Designing a nanobody against a bacterial HEPN domain protein

The target is a bacterial HEPN domain-containing protein, shown as what may be a single domain: MLLEEGDYESSVSRTYYAMFYAAEAVLLIKNLSFSSHRGVISAFGEHFIKTDIFPRDLGKEFNRAFEKRQLGDYEYTCVISKEEAREILEKGKDFVVKITEYLKDAKYM

The starting binder is a nanobody, numbered sequentially along its chain like the target: QVQLQESGGGLVQAGGSLRLSCAASGRILIVGPMGWYRQAPGKERELVATINLAGNTNYADSVRGRFTIARDNAKNTVYLQMNSLNPEDTAVYYCNANILDYDTFELNDYWGQGTQVTVSS

Folding the sequences together gives this model.
Amino acid sequence: MLLEEGDYESSVSRTYYAMFYAAEAVLLIKNLSFSSHRGVISAFGEHFIKTDIFPRDLGKEFNRAFEKRQLGDYEYTCVISKEEAREILEKGKDFVVKITEYLKDAKYM
Amino acid sequence: QVQLQESGGGLVQAGGSLRLSCAASGRILIVGPMGWYRQAPGKERELVATINLAGNTNYADSVRGRFTIARDNAKNTVYLQMNSLNPEDTAVYYCNANILDYDTFELNDYWGQGTQVTVSS
């Protein structure tokens, strides 16, 4: 992922989409799919966070990445710092790791 | 190593049909959108159709109603059914997939080598 100067918004956007595609993949195990980002985020919370399959932190960080990606769409008012971009990237990696481990287990169940 | 392998191209007369397929291979757990692009000689590569994991599709106006994209998520394979072909559909068709490389945590666009579709009048 890009964390060099001037690429923080790109890093956040790519991190969010990695998380989003992972969430879509795990929801498909339950035959659930949605046409909107909010639908995916809400269903992930309902089916995998509220059920304690994944830690609550994953739901929190999914929402955070979604919100920060949207704030980066402003022309001039929102600046994503290097430290915040790093935090989002680190949390996004943890999110994806946990989901991929779940997917591997589901394929062998 | 992720690889995309296209098949199904060839020569067909106007009004005919072809079905392209493209399989993503390797140890792949998370595949985002897949799609087809085409490039005619002397022209820019253009979007033909995309399909996301949930099955939502998007088509270029020039192919809407004639082409149908579908995917088999279990095989990581995308298909393009091309009906009512005309000479303007002649192009190299490229498979595209956005795939998470979880070893490096990178979302990358992967492209096939392309398959030639030629529609004769």

Every structure and outcome here is a computer model's prediction, with no laboratory measurement behind it.

Round 1 makes L29K+P33S in the binder's CDR1 loop, where L29 rests on target T100 and K104, and P33 on target Y21. Should both mutations be made, recognition of the target is predicted to deteriorate, so the starting design remains the incumbent. The model cannot place the variant reliably. Replacing nonpolar contacts with polar side chains may be responsible.

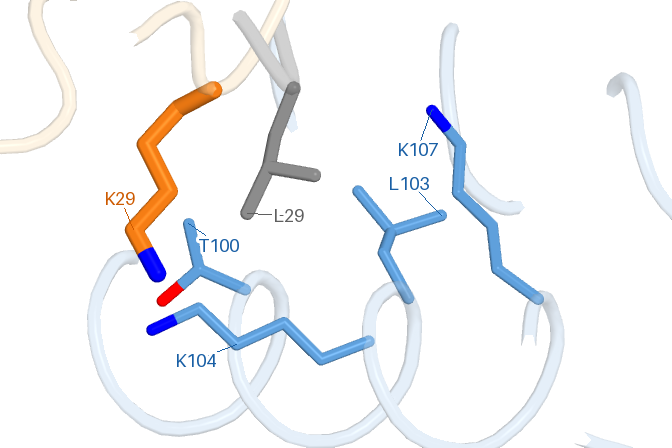
L29K, overlaid on the earlier pose near target T100, L103, K104 and K107, with the old side chain gray, the new one orange and the target blue. In every panel, a dashed line is a polar contact in that particular model; the discussion ignores those that don't recur across predictions.

Round 2 makes D103E in CDR3, at an aspartate with no lasting target contact. The prediction flags it as probably tighter than the incumbent, and it is carried forward. The glutamate has no lasting contact either, but binder N98 now touches and hydrogen-bonds to target Y21, while binder N73 leaves target L28. The effect appears indirect, perhaps through loop shape.

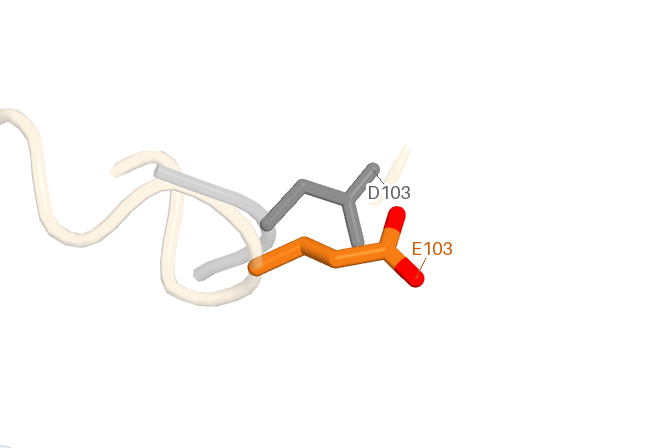
D103E, with no target residue close enough to be drawn.

Round 3 tries P33T+L53F+F105L. Binder P33 meets target Y21, L53 in CDR2 meets target E24, A25 and L28, and F105 in CDR3 covers a helical patch of target T15, A18, L89, G92, K93 and V96. Following these mutations, the binder is predicted to bind far more weakly. The pose moves, binder L105 misses target T15 and L89, F53 misses target E24, and binder residues 30, 33 and 98 all lose target Y21. Releasing that ring may matter, though no one mutation can be blamed.

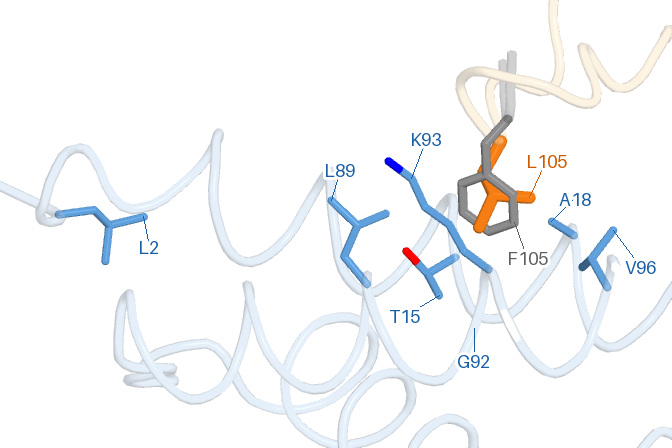
F105L among target T15, A18, L89, G92, K93 and V96.

Round 4 makes G32I, at a CDR1 glycine that grazes target Y21. Predicted engagement of the target wanes sharply. Isoleucine also only grazes the ring, and the binder shifts, gaining contacts elsewhere but pulling its I30 and P33 off target Y21. A side chain that branches next to the backbone may fit poorly at this point in the loop.

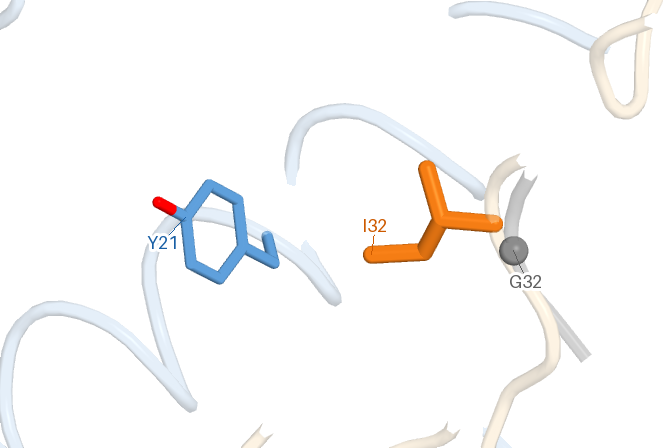
G32I beside target Y21, with the old binder laid onto the new pose.

Round 5 combines L29N+Y102F+F105L. Binder L29 brushes target M109, Y102 in CDR3 lies against target V96, T100, K104 and M109, and F105 covers its patch. Set against the incumbent, the variant's predicted binding is inferior. Binder N29 makes no lasting contact, F102 keeps only target T100 and K104, and L105 slides to target K93, V96 and V97. With binder N98 also off target Y21, the likely cost is thinner packing in several places.

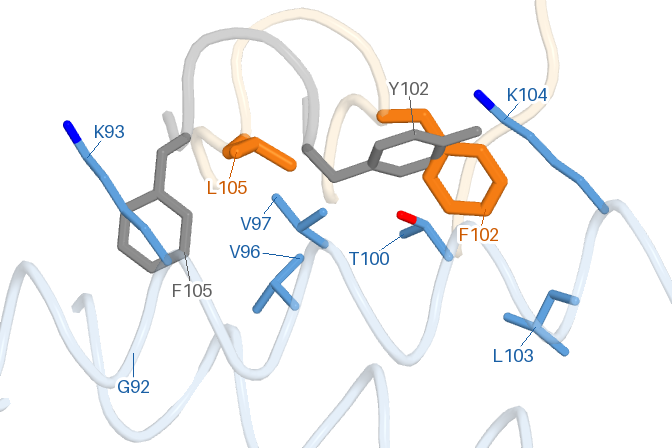
F105L and Y102F near target K93, V96, V97, T100 and K104.

Round 6 pairs P33Q+L53F, replacing the proline on target Y21 and the leucine on target E24, A25 and L28. Placed in the incumbent, the pair shifts predicted binding very unfavorably. No dependable docking emerges, so contacts cannot explain the result. Losing proline's rigidity and adding bulk at binder position 53 are both plausible causes.

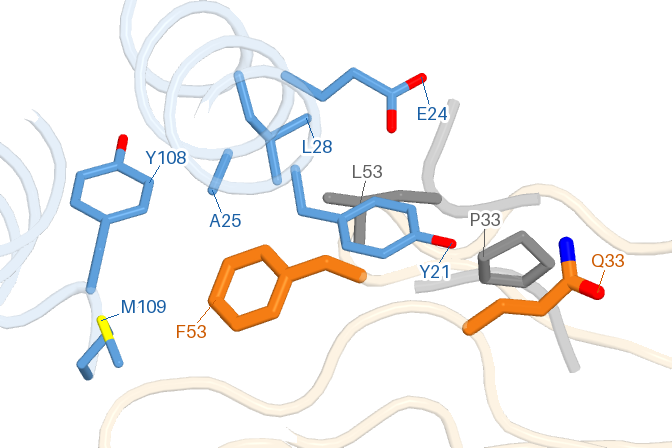
L53F and P33Q near target Y21, E24, A25 and L28.

Round 7 makes F105K+L107F in CDR3, where F105 covers the patch around target A18 and V96, and L107 touches target R14, Y17 and Y21. Should both be made, recognition is predicted to deteriorate greatly. Again the model finds no convincing placement. Burying lysine's charge on a largely nonpolar patch is probably costly, although L107F may contribute.

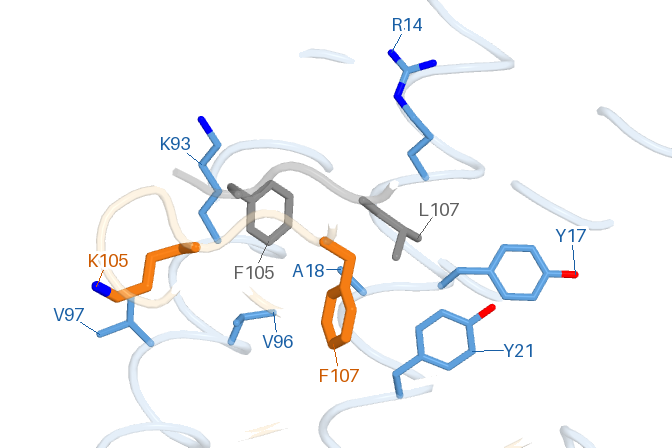
F105K and L107F near target R14, Y17, A18, Y21, K93 and V96.

Round 8 tries Y102W+F105M, changing the CDR3 rings that flank target V96. The prediction flags this pair as probably much looser than the incumbent. In a shifted pose, binder W102 only skims target K93 and V97, M105 keeps just target L89 and K93, and L107 leaves target R14 and Y17. The larger tryptophan and more flexible methionine together seem to unseat the loop.

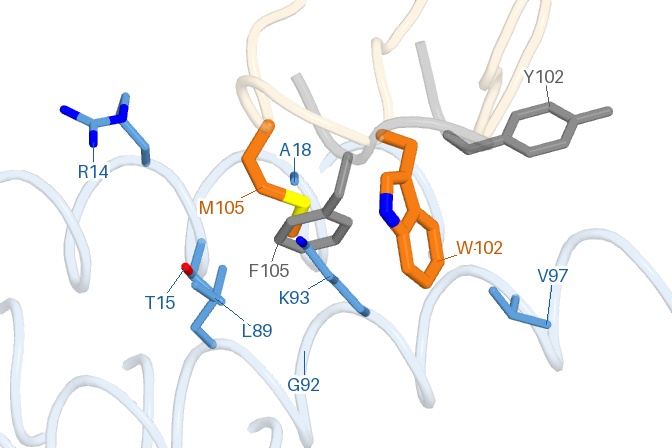
F105M and Y102W near target A18, L89, K93 and V97.

Round 9 makes P33M+L100K. Binder P33 touches target Y21, and L100 in CDR3 touches target A18 and V96. Following the mutations, the binder is expected to bind far more weakly. Its position on the target becomes uncertain. Alanine and valine offer nothing to balance a lysine's charge, but the missing proline is an equally open explanation.

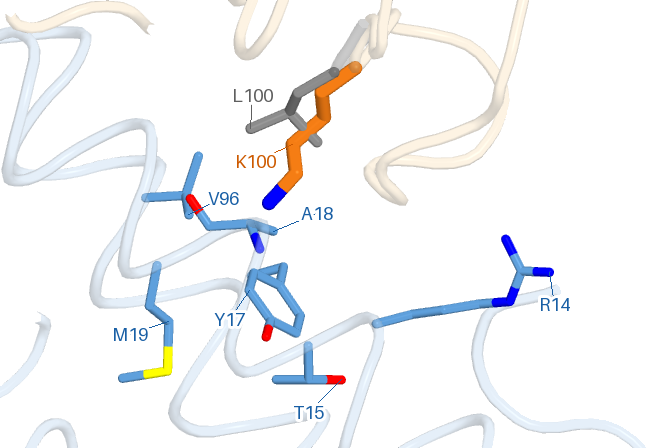
L100K, overlaid on the earlier pose near target R14, Y17, A18 and V96.

Round 10 combines I30L+G32K+F105L. Binder I30 sits on target Y21 and A22, G32 grazes target Y21, and F105 still covers its patch. Predicted engagement intensifies, and all three mutations enter the incumbent. The pose shifts: binder V31 takes up target Y21 as P33 and the N98 hydrogen bond let go, L29 reaches target A22, and N52 reaches target L28. Binder L30 and K32 only brush the target, while L105 keeps the whole patch except target L89. The gain may come from reseating CDR1. Since F105L also appears in two losing variants, leucine seems acceptable in the right context rather than beneficial in itself.

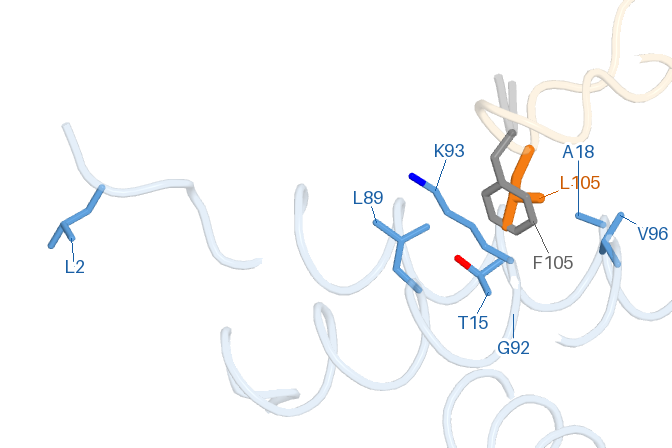
F105L among target T15, A18, L89, G92, K93 and V96.

Round 11 makes V31W, at the CDR1 valine now resting on target Y21. Compared with the incumbent, its modelled binding is inferior. Tryptophan still touches the tyrosine, but binder R71 loses a hydrogen bond to the backbone of target Y108, and L105 loses target G92. The extra bulk may nudge other parts of the interface apart.

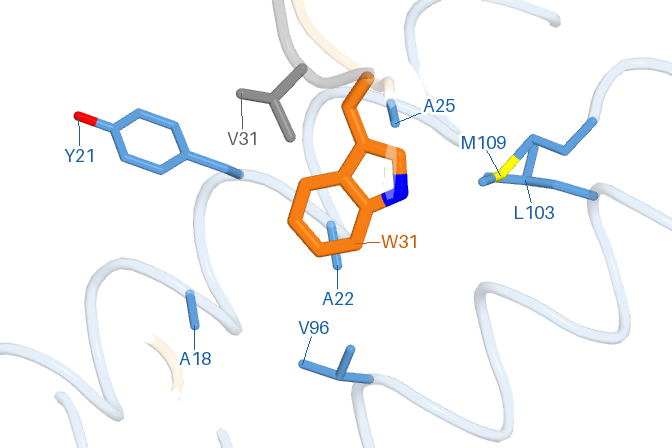
V31W near target A18, Y21, A22 and A25.

Round 12 pairs A54G+L105V. Binder A54 in CDR2 touches target L28, and L105 touches target T15, A18, G92, K93 and V96. Placed in the incumbent, these mutations shift predicted binding strongly for the worse. Glycine hardly reaches target L28, and valine gains target L89 but gives up T15, G92 and V96. Binder R71 and Y102 also lose hydrogen bonds. Shortening both side chains probably leaves nonpolar surface poorly covered.

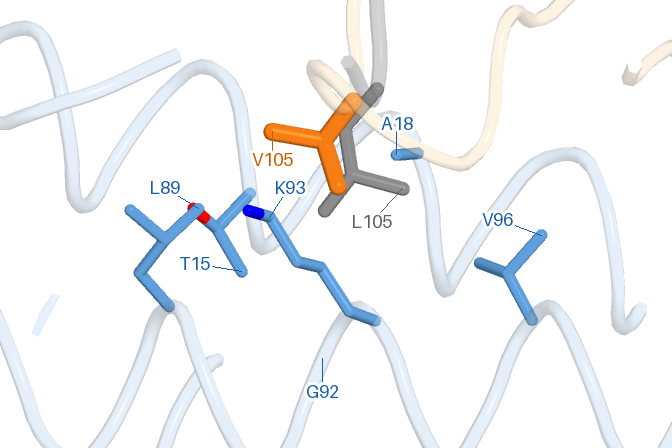
L105V among target T15, A18, L89, G92, K93 and V96.

Round 13 makes L30R+L105K, replacing one leucine that brushes target A25 and another seated in the patch around target A18. Should both be made, recognition is expected to deteriorate severely. The model settles on no trustworthy arrangement. This echoes round 7 and suggests that the patch rejects lysine, although the arginine could share the blame.

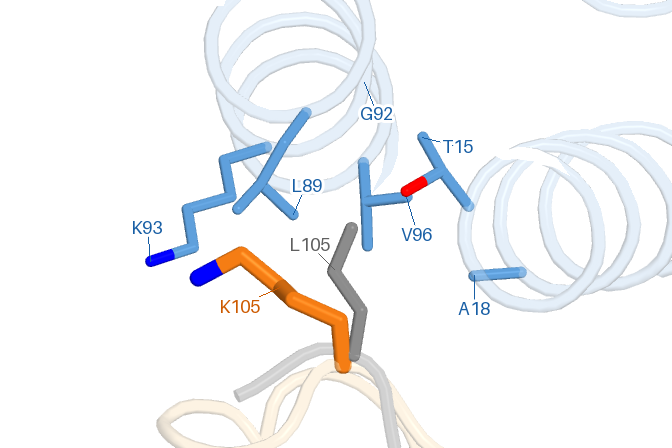
L105K, overlaid on the earlier pose near target T15, A18, L89, K93 and V96.

Round 14 tests L53F alone, where the binder's leucine now lies against target A25, I29, L103 and Y108. The prediction flags it as probably looser than the incumbent. Phenylalanine gains target M109 but loses A25, while binder K32 and L105 add contacts with target Y21 and L89, respectively. Contacts alone do not explain the decline, though the ring may be too large to settle beside target A25.

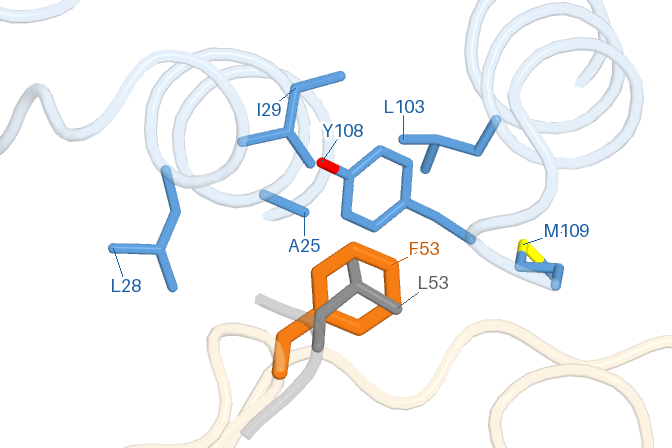
L53F near target A25, I29, L103, Y108 and M109.

Round 15 tries L53I+Y102L. Binder L53 occupies that same site, and Y102 touches target T100 and hydrogen-bonds to target K104. Following these mutations, the binder is predicted to bind more strongly, and both are kept. Binder I53 retains target A25 and L103, and L102 retains target T100 without the hydrogen bond. Binder K32 now leans on target Y21, and E106 on the oppositely charged target R14. Compact side chains may let the loops settle better, but neither mutation can be credited separately.

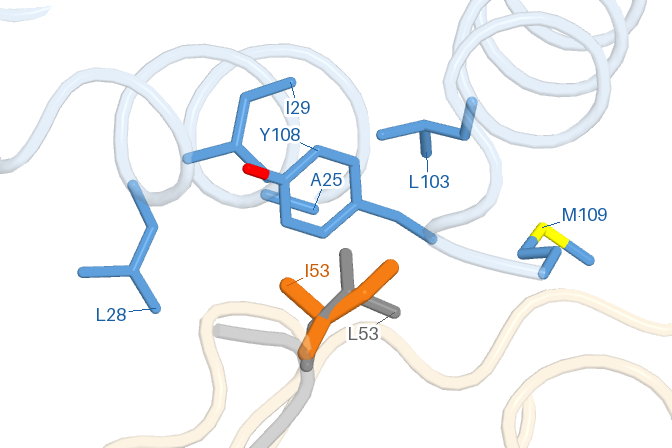
L53I near target A25, I29, L103 and Y108.

Round 16 makes L100A+L105G. Both binder leucines touch target A18, and L105 also meets target T15, L89, K93 and V96. Predicted engagement falls steeply. Binder A100 moves to target Y21, G105 only skims target R14, Y17, A18 and Y21, and I53 slips off target A25 and L103. Stripping both side chains probably removes the main anchor of CDR3.

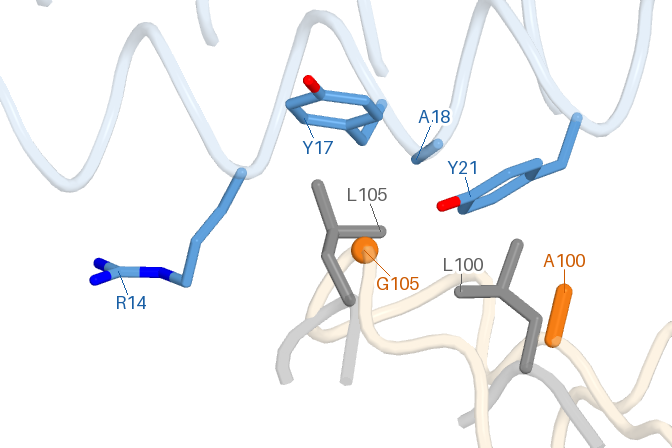
L105G and L100A near target R14, Y17, A18 and Y21, with the old binder laid onto the new pose.

The best design comes from round 15 and carries I30L+G32K+L53I+Y102L+D103E+F105L. It is predicted to bind far better than the start, with a confidently modelled interface. Its sequence is: QVQLQESGGGLVQAGGSLRLSCAASGRILLVKPMGWYRQAPGKERELVATINIAGNTNYADSVRGRFTIARDNAKNTVYLQMNSLNPEDTAVYYCNANILDLETLELNDYWGQGTQVTVSS

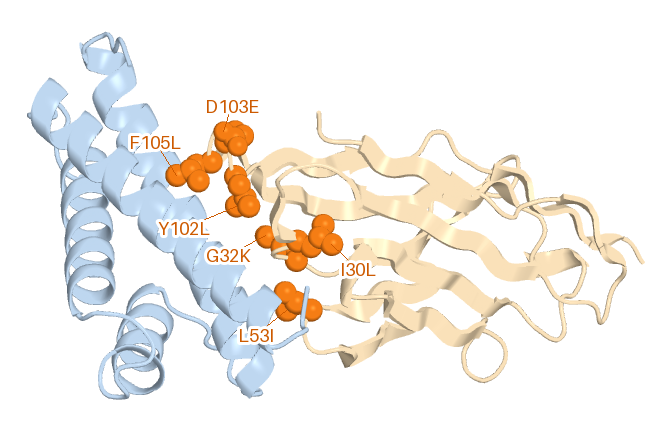
The final complex, with the target pale blue, the binder pale orange and the side chains that differ from the start as orange spheres.

The predictions favor medium-sized nonpolar side chains against this target's helices. In CDR3, binder L105 covers target T15, A18, L89, K93 and V96, with L100 beside it on target A18 and L102 on target T100. Position 105 accommodates leucine or phenylalanine, whereas lysine, methionine, valine and glycine appear only in much poorer combinations. Target Y21 is held by binder V31, K32 and L107, and target A22 by binder L29. In CDR2, an aliphatic residue at 53 suits target A25 and L103, while N52 and A54 cover target L28. Polar residues complete the edges: binder E106 meets target R14, the backbone of binder E103 hydrogen-bonds to target K93, and framework N73 to the backbone of target K107.

The clearest things to avoid, each tested alone, are tryptophan at binder position 31, isoleucine at 32 and phenylalanine at 53. From combined mutations, and so less certainly, the predictions also favor keeping binder P33 and neither charging nor shortening the leucines at 100 and 105.